Scientist: Which surface of the target, a YjgF-like protein, does this nanobody cover?

Target: MSEIKKVSTANACPPAGPYSQAIIAGPSIFVSGQIPADTKGNLIEGSIADKTKMCCENIKGILTEAGVGLDRVVKVNVFLDDMAHFAEMNGVFEQYFSHKPARSCVAVKQLPKGVPVEIECIAYNGTSAKL

Starting nanobody: QVQLVESGGGLVQAGGSLRLSCAASGSISSFSSVGWYRQAPGKQRELVAVIFSSGSTFYADSVEGRSTISSDNAKNTVYLQLSSLKPEDTAVYYCNAYSLLDPLLQEFEEYWGQGTQVTVSS

The two are predicted to dock like this:
């Protein structure tokens, strides 16, 4: 329960620095911020919708390796380079997180590699009944 | 009051195509997104496709490569072209629209049409 484990999978963007894709700490799973990069670490081209999808697919790949689905996500932080992207991000977000986890969405001064969106989350893999 | 009216549904053979239309009573350029959902009997409503005011699109995996969503602002109409239809595409198809009132307050208004039946025979 108090064990700390690193999560690593080839089914998501590999880490580009001194961090893990996720950390399991007891019943909680902490997923590093996912940028719109593929499983080879290459930034994708495309719309805000495409980039949001890639962030969500990276999260899904990481959580699958940790043994849970997206429905176990309890908190999400969405970072945008501009709130003008909010509606398009939100339209894709709701398709991946239809269970409506707790969320913060903010515009920030800069994101890694100049990306327009980054998403991090916390999942819960406890023995409690799902709500 | 904004109204969304779907049309273009009907009976079609497997492998065929249909174009669904969603006509808005107001300007569609005022919506942040217009999309299509579908609901088969006994199943939950699911996204098919959405087009954003930016012109960007998003498709459900089940229809990617077999569908195209587009808009005609002059006609206040959004179209969903479905091709290579399968019996599992049988459903009521609903038009959905969102108006973003204030991005800083994250305020939306949501609108739904009445639905149009699509039936794909094997």
């Amino acid at each position: 329960m108090s064990e700390i484990k690193k999560v690593s999978t080839a089914n998501a963007c590999p880490p580009a620095g001194p961090y893990s894709q996720a950390i399991i700490a007891g019943p909680s799973i902490f997923v590093s911020g996912q940028i719109p990069a593929d499983t080879k670490g290459n930034l994708i081209e495309g719309s805000i919708a495409d980039k949001t999808k890639m962030c969500c697919e990276n999260i899904k790949g990481i959580l699958t390796e940790a043994g849970v689905g997206l429905d176990r996500v309890v908190k999400v932080n969405v970072f945008l380079d501009d709130m003008a992207h909010f509606a398009e991000m939100n339209g894709v977000f709701e398709q991946y997180f239809s269970h409506k986890p707790a969320r913060s969405c903010v515009a920030v001064k800069q994101l890694p590699k100049g990306v327009p969106v980054e998403i991090e989350c916390i999942a819960y893999n406890g023995t409690s009944a799902k709500l | 009051q904004v109204q969304l009216v779907e049309s273009g549904g009907g009976l079609v053979q497997a492998g065929g195509s249909l174009r669904l239309s969603c006509a808005a009573s107001g300007s569609i350029s005022s919506f942040s997104s217009v999309g299509w959902y579908r609901q088969a009997p006994g199943k939950q409503r699911e996204l098919v496709a959405v087009i954003f005011s930016s012109g960007s699109t998003f498709y459900a995996d089940s229809v990617e490569g077999r569908s195209t969503i587009s808009s005609d602002n002059a006609k206040n109409t959004v179209y969903l072209q479905l091709s290579s239809l399968k019996p599992e595409d049988t459903a009521v198809y609903y038009c959905n629209a969102y108006s973003l009132l204030d991005p800083l307050l994250q305020e939306f208004e949501e609108y739904w049409g009445q639905g149009t039946q699509v039936t794909v025979s094997s």

Colleague: A mostly helical patch. Numbering each chain sequentially, the binder's CDR2 meets target K53, E88, G91, V92 and Q95, while CDR3 covers target M83, F86 and A87. The framework reaches target K53, E94 and Q95. All structures and effects here are computed, not measured experimentally.

Scientist: What does the first round, F58Y with Y98G, do?

Colleague: It is predicted to impair binding severely. Binder F58 in CDR2 rests against target K53, V92 and Q95, and binder Y98 in CDR3 grazes target E94. The variant cannot be placed reliably, so its contacts are unknown.

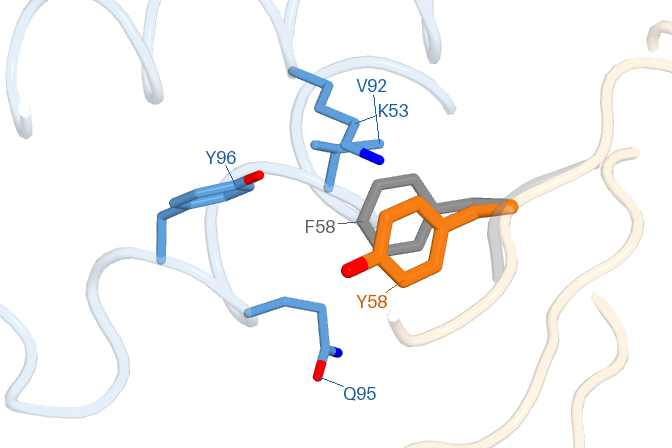
F58Y overlaid on the earlier pose beside target K53, V92 and Q95, with the old side chain gray, the new orange and target residues blue. Throughout, dashed lines are the polar contacts of just the one model drawn; the discussion ignores those that don't recur across predictions.

Scientist: And S99R with L104A?

Colleague: That is predicted to be beneficial, and becomes the incumbent, the design that later edits build on. In CDR3, neither serine nor arginine at 99 holds a steady contact, and alanine loses the leucine's packing against target M83. The contacts don't explain the gain.

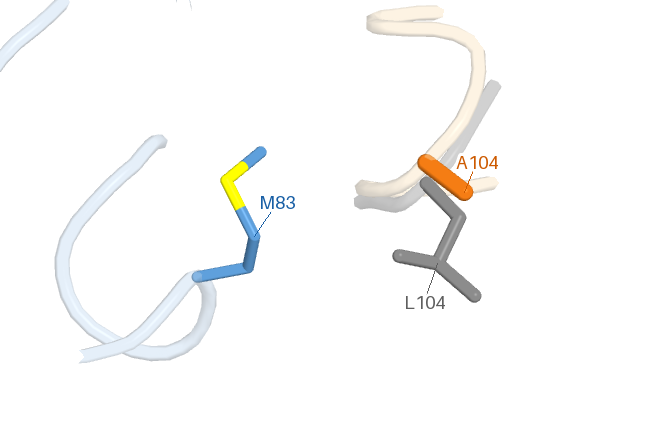
L104A beside target M83.

Scientist: What about S32W with S56Y?

Colleague: It is far inferior by the score, with no dependable pose. Binder S32 in CDR1 brushes target A87, and binder S56 in CDR2 hydrogen-bonds to target E88. Large rings may not fit where these serines sit.

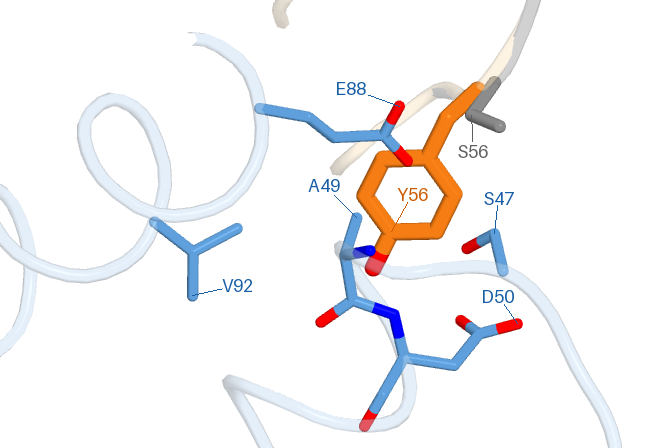
S56Y overlaid on the earlier pose, near target S47, A49 and E88.

Scientist: F52M with P103W?

Colleague: The pair is predicted to be strongly deleterious, and its placement is uncertain. Binder F52 in CDR2 lies over target A49, E88 and G91, while P103 in CDR3 skims target M83 and F86. Glycine exposes a flat stretch of helix, which may suit a ring better than flexible methionine.

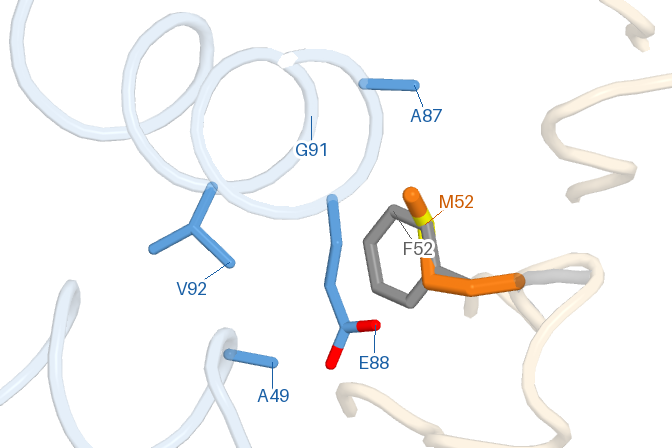
F52M overlaid on the earlier pose, near target A49, E88 and G91.

Scientist: How about F52Y with L100I?

Colleague: Predicted binding is greatly impaired, with no trustworthy pose. Tyrosine adds a hydroxyl to the ring covering target G91, and isoleucine reshapes a CDR3 contact with target F86. Either could disturb the fit.

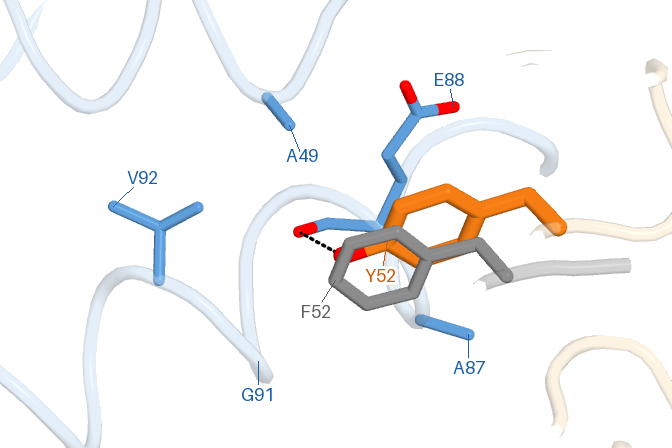
F52Y near target A49, E88 and G91.

Scientist: S32K with S56Y?

Colleague: This is far inferior by the score and cannot be positioned confidently. Tyrosine again replaces the serine bonded to target E88, which suggests crowding, though the lysine introduced near target A87 could also contribute.

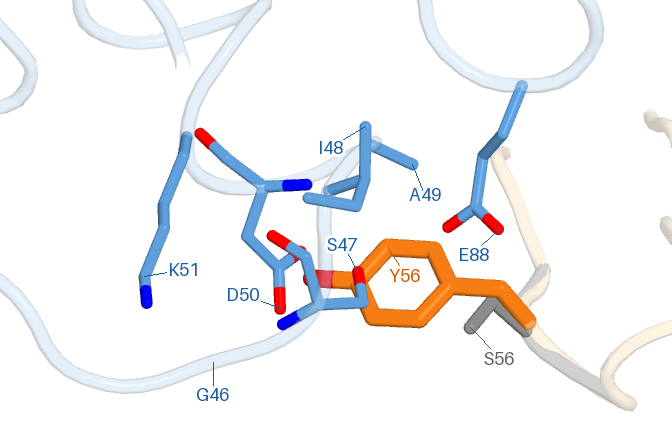
S56Y overlaid on the earlier pose, near target S47, D50 and E88.

Scientist: What happens with F58Q and F108T?

Colleague: They are predicted to impair binding sharply, leaving the pose unresolved. Two rings go, one against target K53, V92 and Q95, the other in CDR3 against target F86, A87 and N90. Polar replacements probably supply less hydrophobic packing.

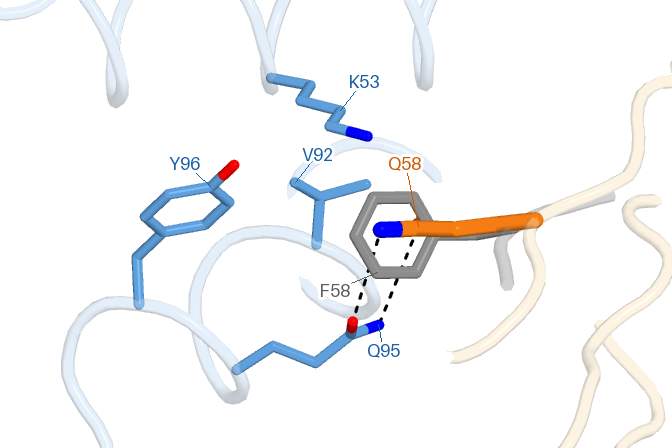
F58Q near target K53, V92 and Q95.

Scientist: And F52Y with S54T?

Colleague: The prediction is strongly deleterious, without a reliable pose. Binder S54 in CDR2 hydrogen-bonds to target E88. Threonine keeps a hydroxyl, but its added methyl, or the tyrosine's hydroxyl, may crowd that glutamate.

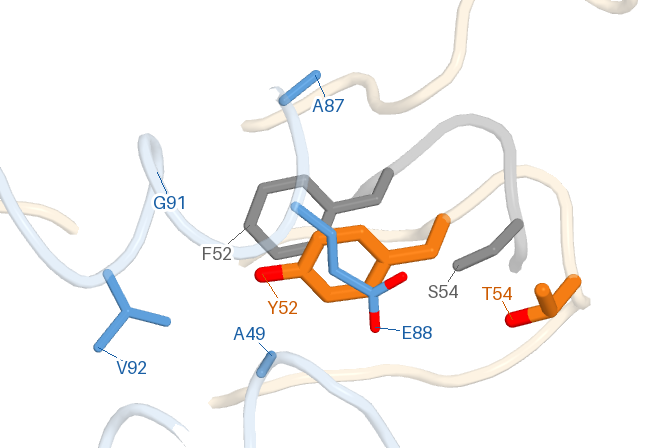
F52Y and S54T near target A87, E88 and G91.

Scientist: F58W with Y98H?

Colleague: By the score it is far inferior, and its contacts are uncertain. Tryptophan may be too bulky beside target V92. Binder Y98 hydrogen-bonds to target E94 in the incumbent, and the shorter histidine may not reach.

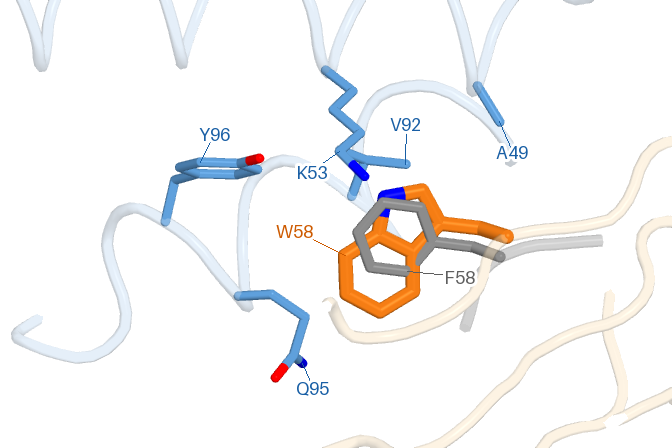
F58W near target K53, V92 and Q95.

Scientist: How does the round with T57S and Y98D go?

Colleague: It is predicted to be deleterious, with no secure placement. Binder T57 in CDR2 only grazes target A49. Aspartate at 98 would put a negative charge near target E94, so repulsion is plausible.

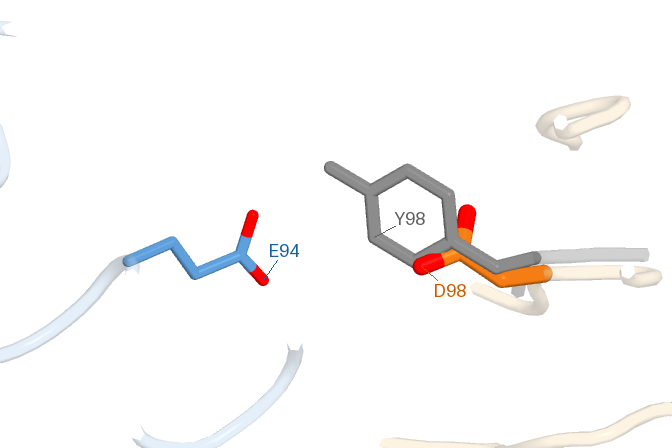
Y98D beside target E94.

Scientist: S56N with P103Q?

Colleague: Binding is predicted to be badly impaired, and no pose is convincing. Asparagine is larger than the serine facing target E88, and losing proline may loosen the loop beside target M83 and F86.

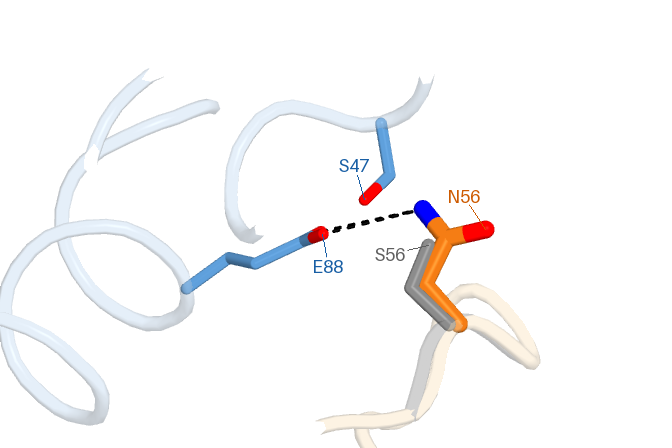
S56N near target S47 and E88.

Scientist: What about S56A with F108L?

Colleague: This pair is predicted to improve binding greatly, and both edits join the incumbent. Alanine gives up the hydrogen bond and just brushes target S47, A49 and E88, so that bond appears dispensable. Leucine keeps target F86 and N90 but releases A87, while binder Q106 gains packing against target M83. Smaller side chains may let the loops settle, though neither edit can be credited alone.

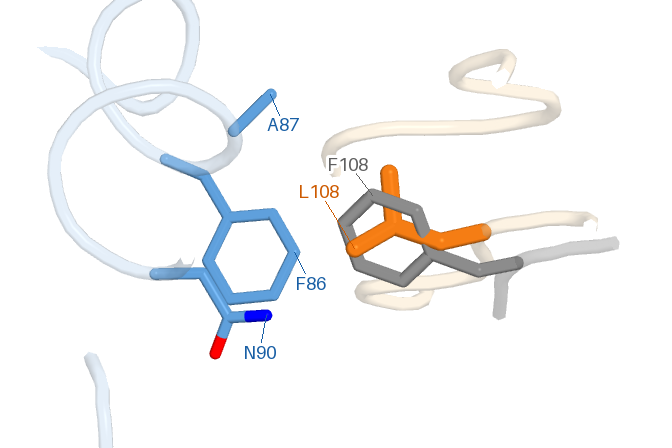
F108L near target F86, A87 and N90.

Scientist: A56H with Q106V?

Colleague: That is far inferior by the score, with no credible pose. Binder Q106 in CDR3 lies against target M83 and F86 and hydrogen-bonds to the backbone of target C105. Valine's side chain cannot make that bond, and histidine adds bulk at binder position 56.

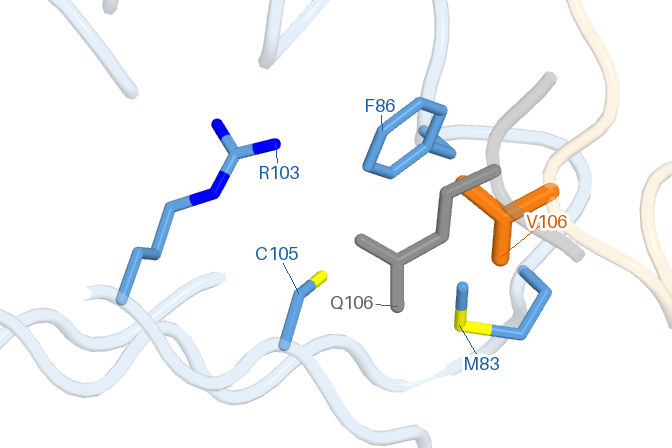
Q106V near target M83, F86, R103 and C105.

Scientist: And Y98K with P103V?

Colleague: The result is superior by the score and becomes the incumbent. Lysine replaces tyrosine's hydrogen bond and packing at target E94 with a salt bridge. Valine covers target M83 and F86, where proline packs against only M83. Binder L100 regains packing with target F86. Meanwhile, binder Y37 loses its hydrogen bond to target Q95, and binder Q106 and L108 lose packing with target M83 and N90, respectively. Charge pairing and hydrophobic contact together seem to outweigh those losses.

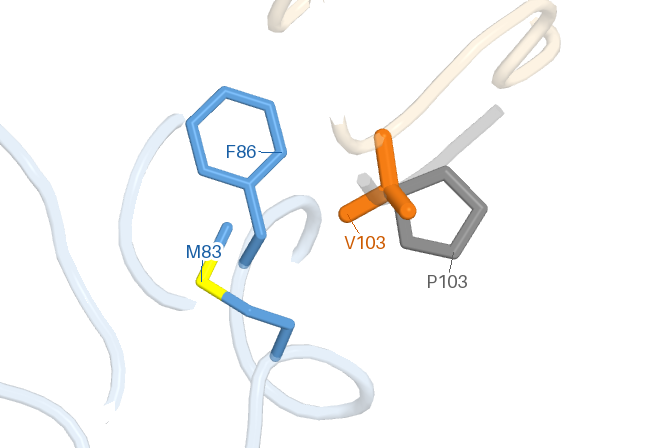
P103V near target M83 and F86.

Scientist: F52L with V103Y?

Colleague: These are predicted to be highly deleterious, and the new contacts cannot be established. Binder F52 now spans target A49, E88, G91 and V92, which leucine may cover poorly. Tyrosine may be oversized beside target M83 and F86.

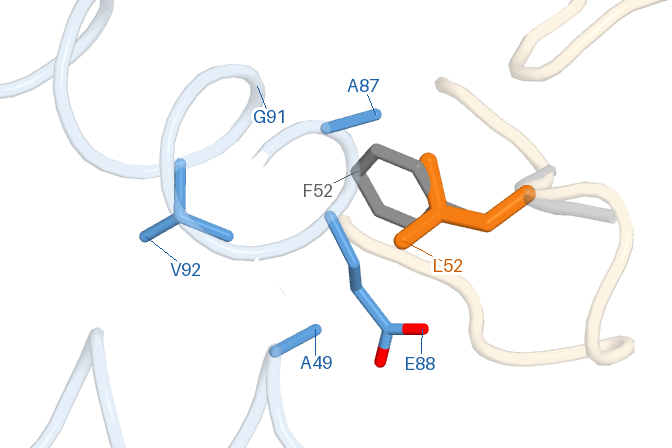
F52L overlaid on the earlier pose, near target A49, E88, G91 and V92.

Scientist: What do S30R and V103A do?

Colleague: They are predicted to be about neutral, so the incumbent stays. Position 30 in CDR1 makes no lasting contact either way. Alanine keeps target M83 but loses F86, while binder L100 picks up target A87, perhaps compensating.

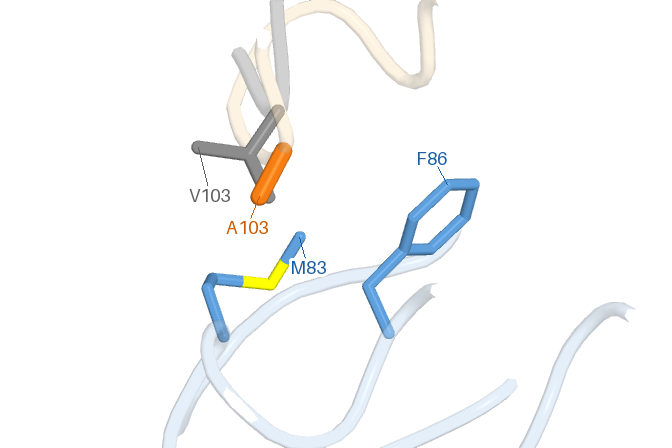
V103A near target M83 and F86.

Scientist: F58L with V103N?

Colleague: The variant is far inferior by the score. Binder F58 contacts target K53, V92, Q95 and Y96, but leucine retains only V92. Asparagine holds neither target M83 nor F86, and binder F52 loses target V92. Thinner packing in both loops probably explains the drop.

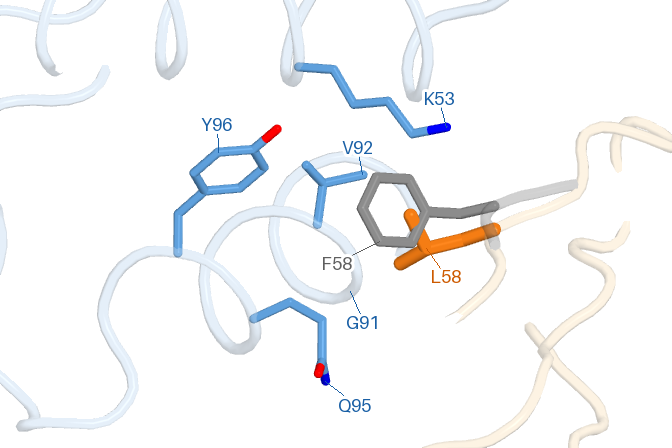
F58L near target K53, V92, Q95 and Y96.

Scientist: Which design is best overall?

Colleague: The incumbent carrying S56A, Y98K, S99R, P103V, L104A and F108L. It is far superior to the start by the score, with a confidently predicted interface.

Final nanobody: QVQLVESGGGLVQAGGSLRLSCAASGSISSFSSVGWYRQAPGKQRELVAVIFSSGATFYADSVEGRSTISSDNAKNTVYLQLSSLKPEDTAVYYCNAKRLLDVALQELEEYWGQGTQVTVSS

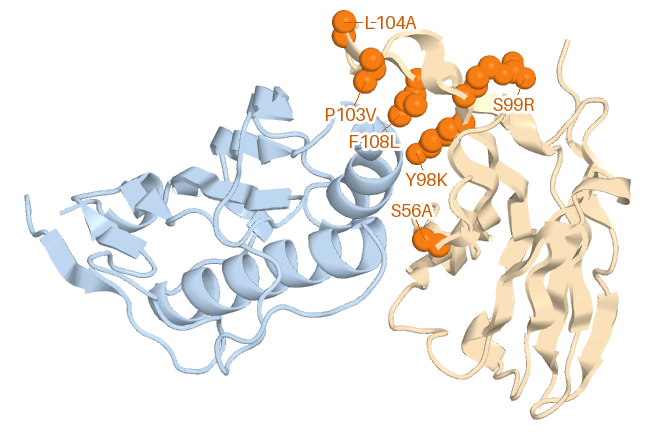
The final complex, with the target pale blue, the binder pale orange and side chains differing from the start as orange spheres.

Scientist: So what does this target want from a binder?

Colleague: The predictions favor phenylalanines at binder positions 52 and 58, covering the target helix around G91 and V92, and small residues, S54 and A56, near target E88. Target E94 takes a salt bridge from binder K98 and a hydrogen bond from framework Y37, while framework L47 rests against target Q95. Around target M83 and F86, the predictions favor modest hydrophobic side chains such as binder L100 and V103, with binder Q106 hydrogen-bonding to target R103 and the backbone of target C105.

They argue against replacing either phenylalanine, bulk at binder position 56, an acid at 98, and large aromatic or polar residues at 103. Because every round pairs two edits, these preferences for individual positions remain inferences.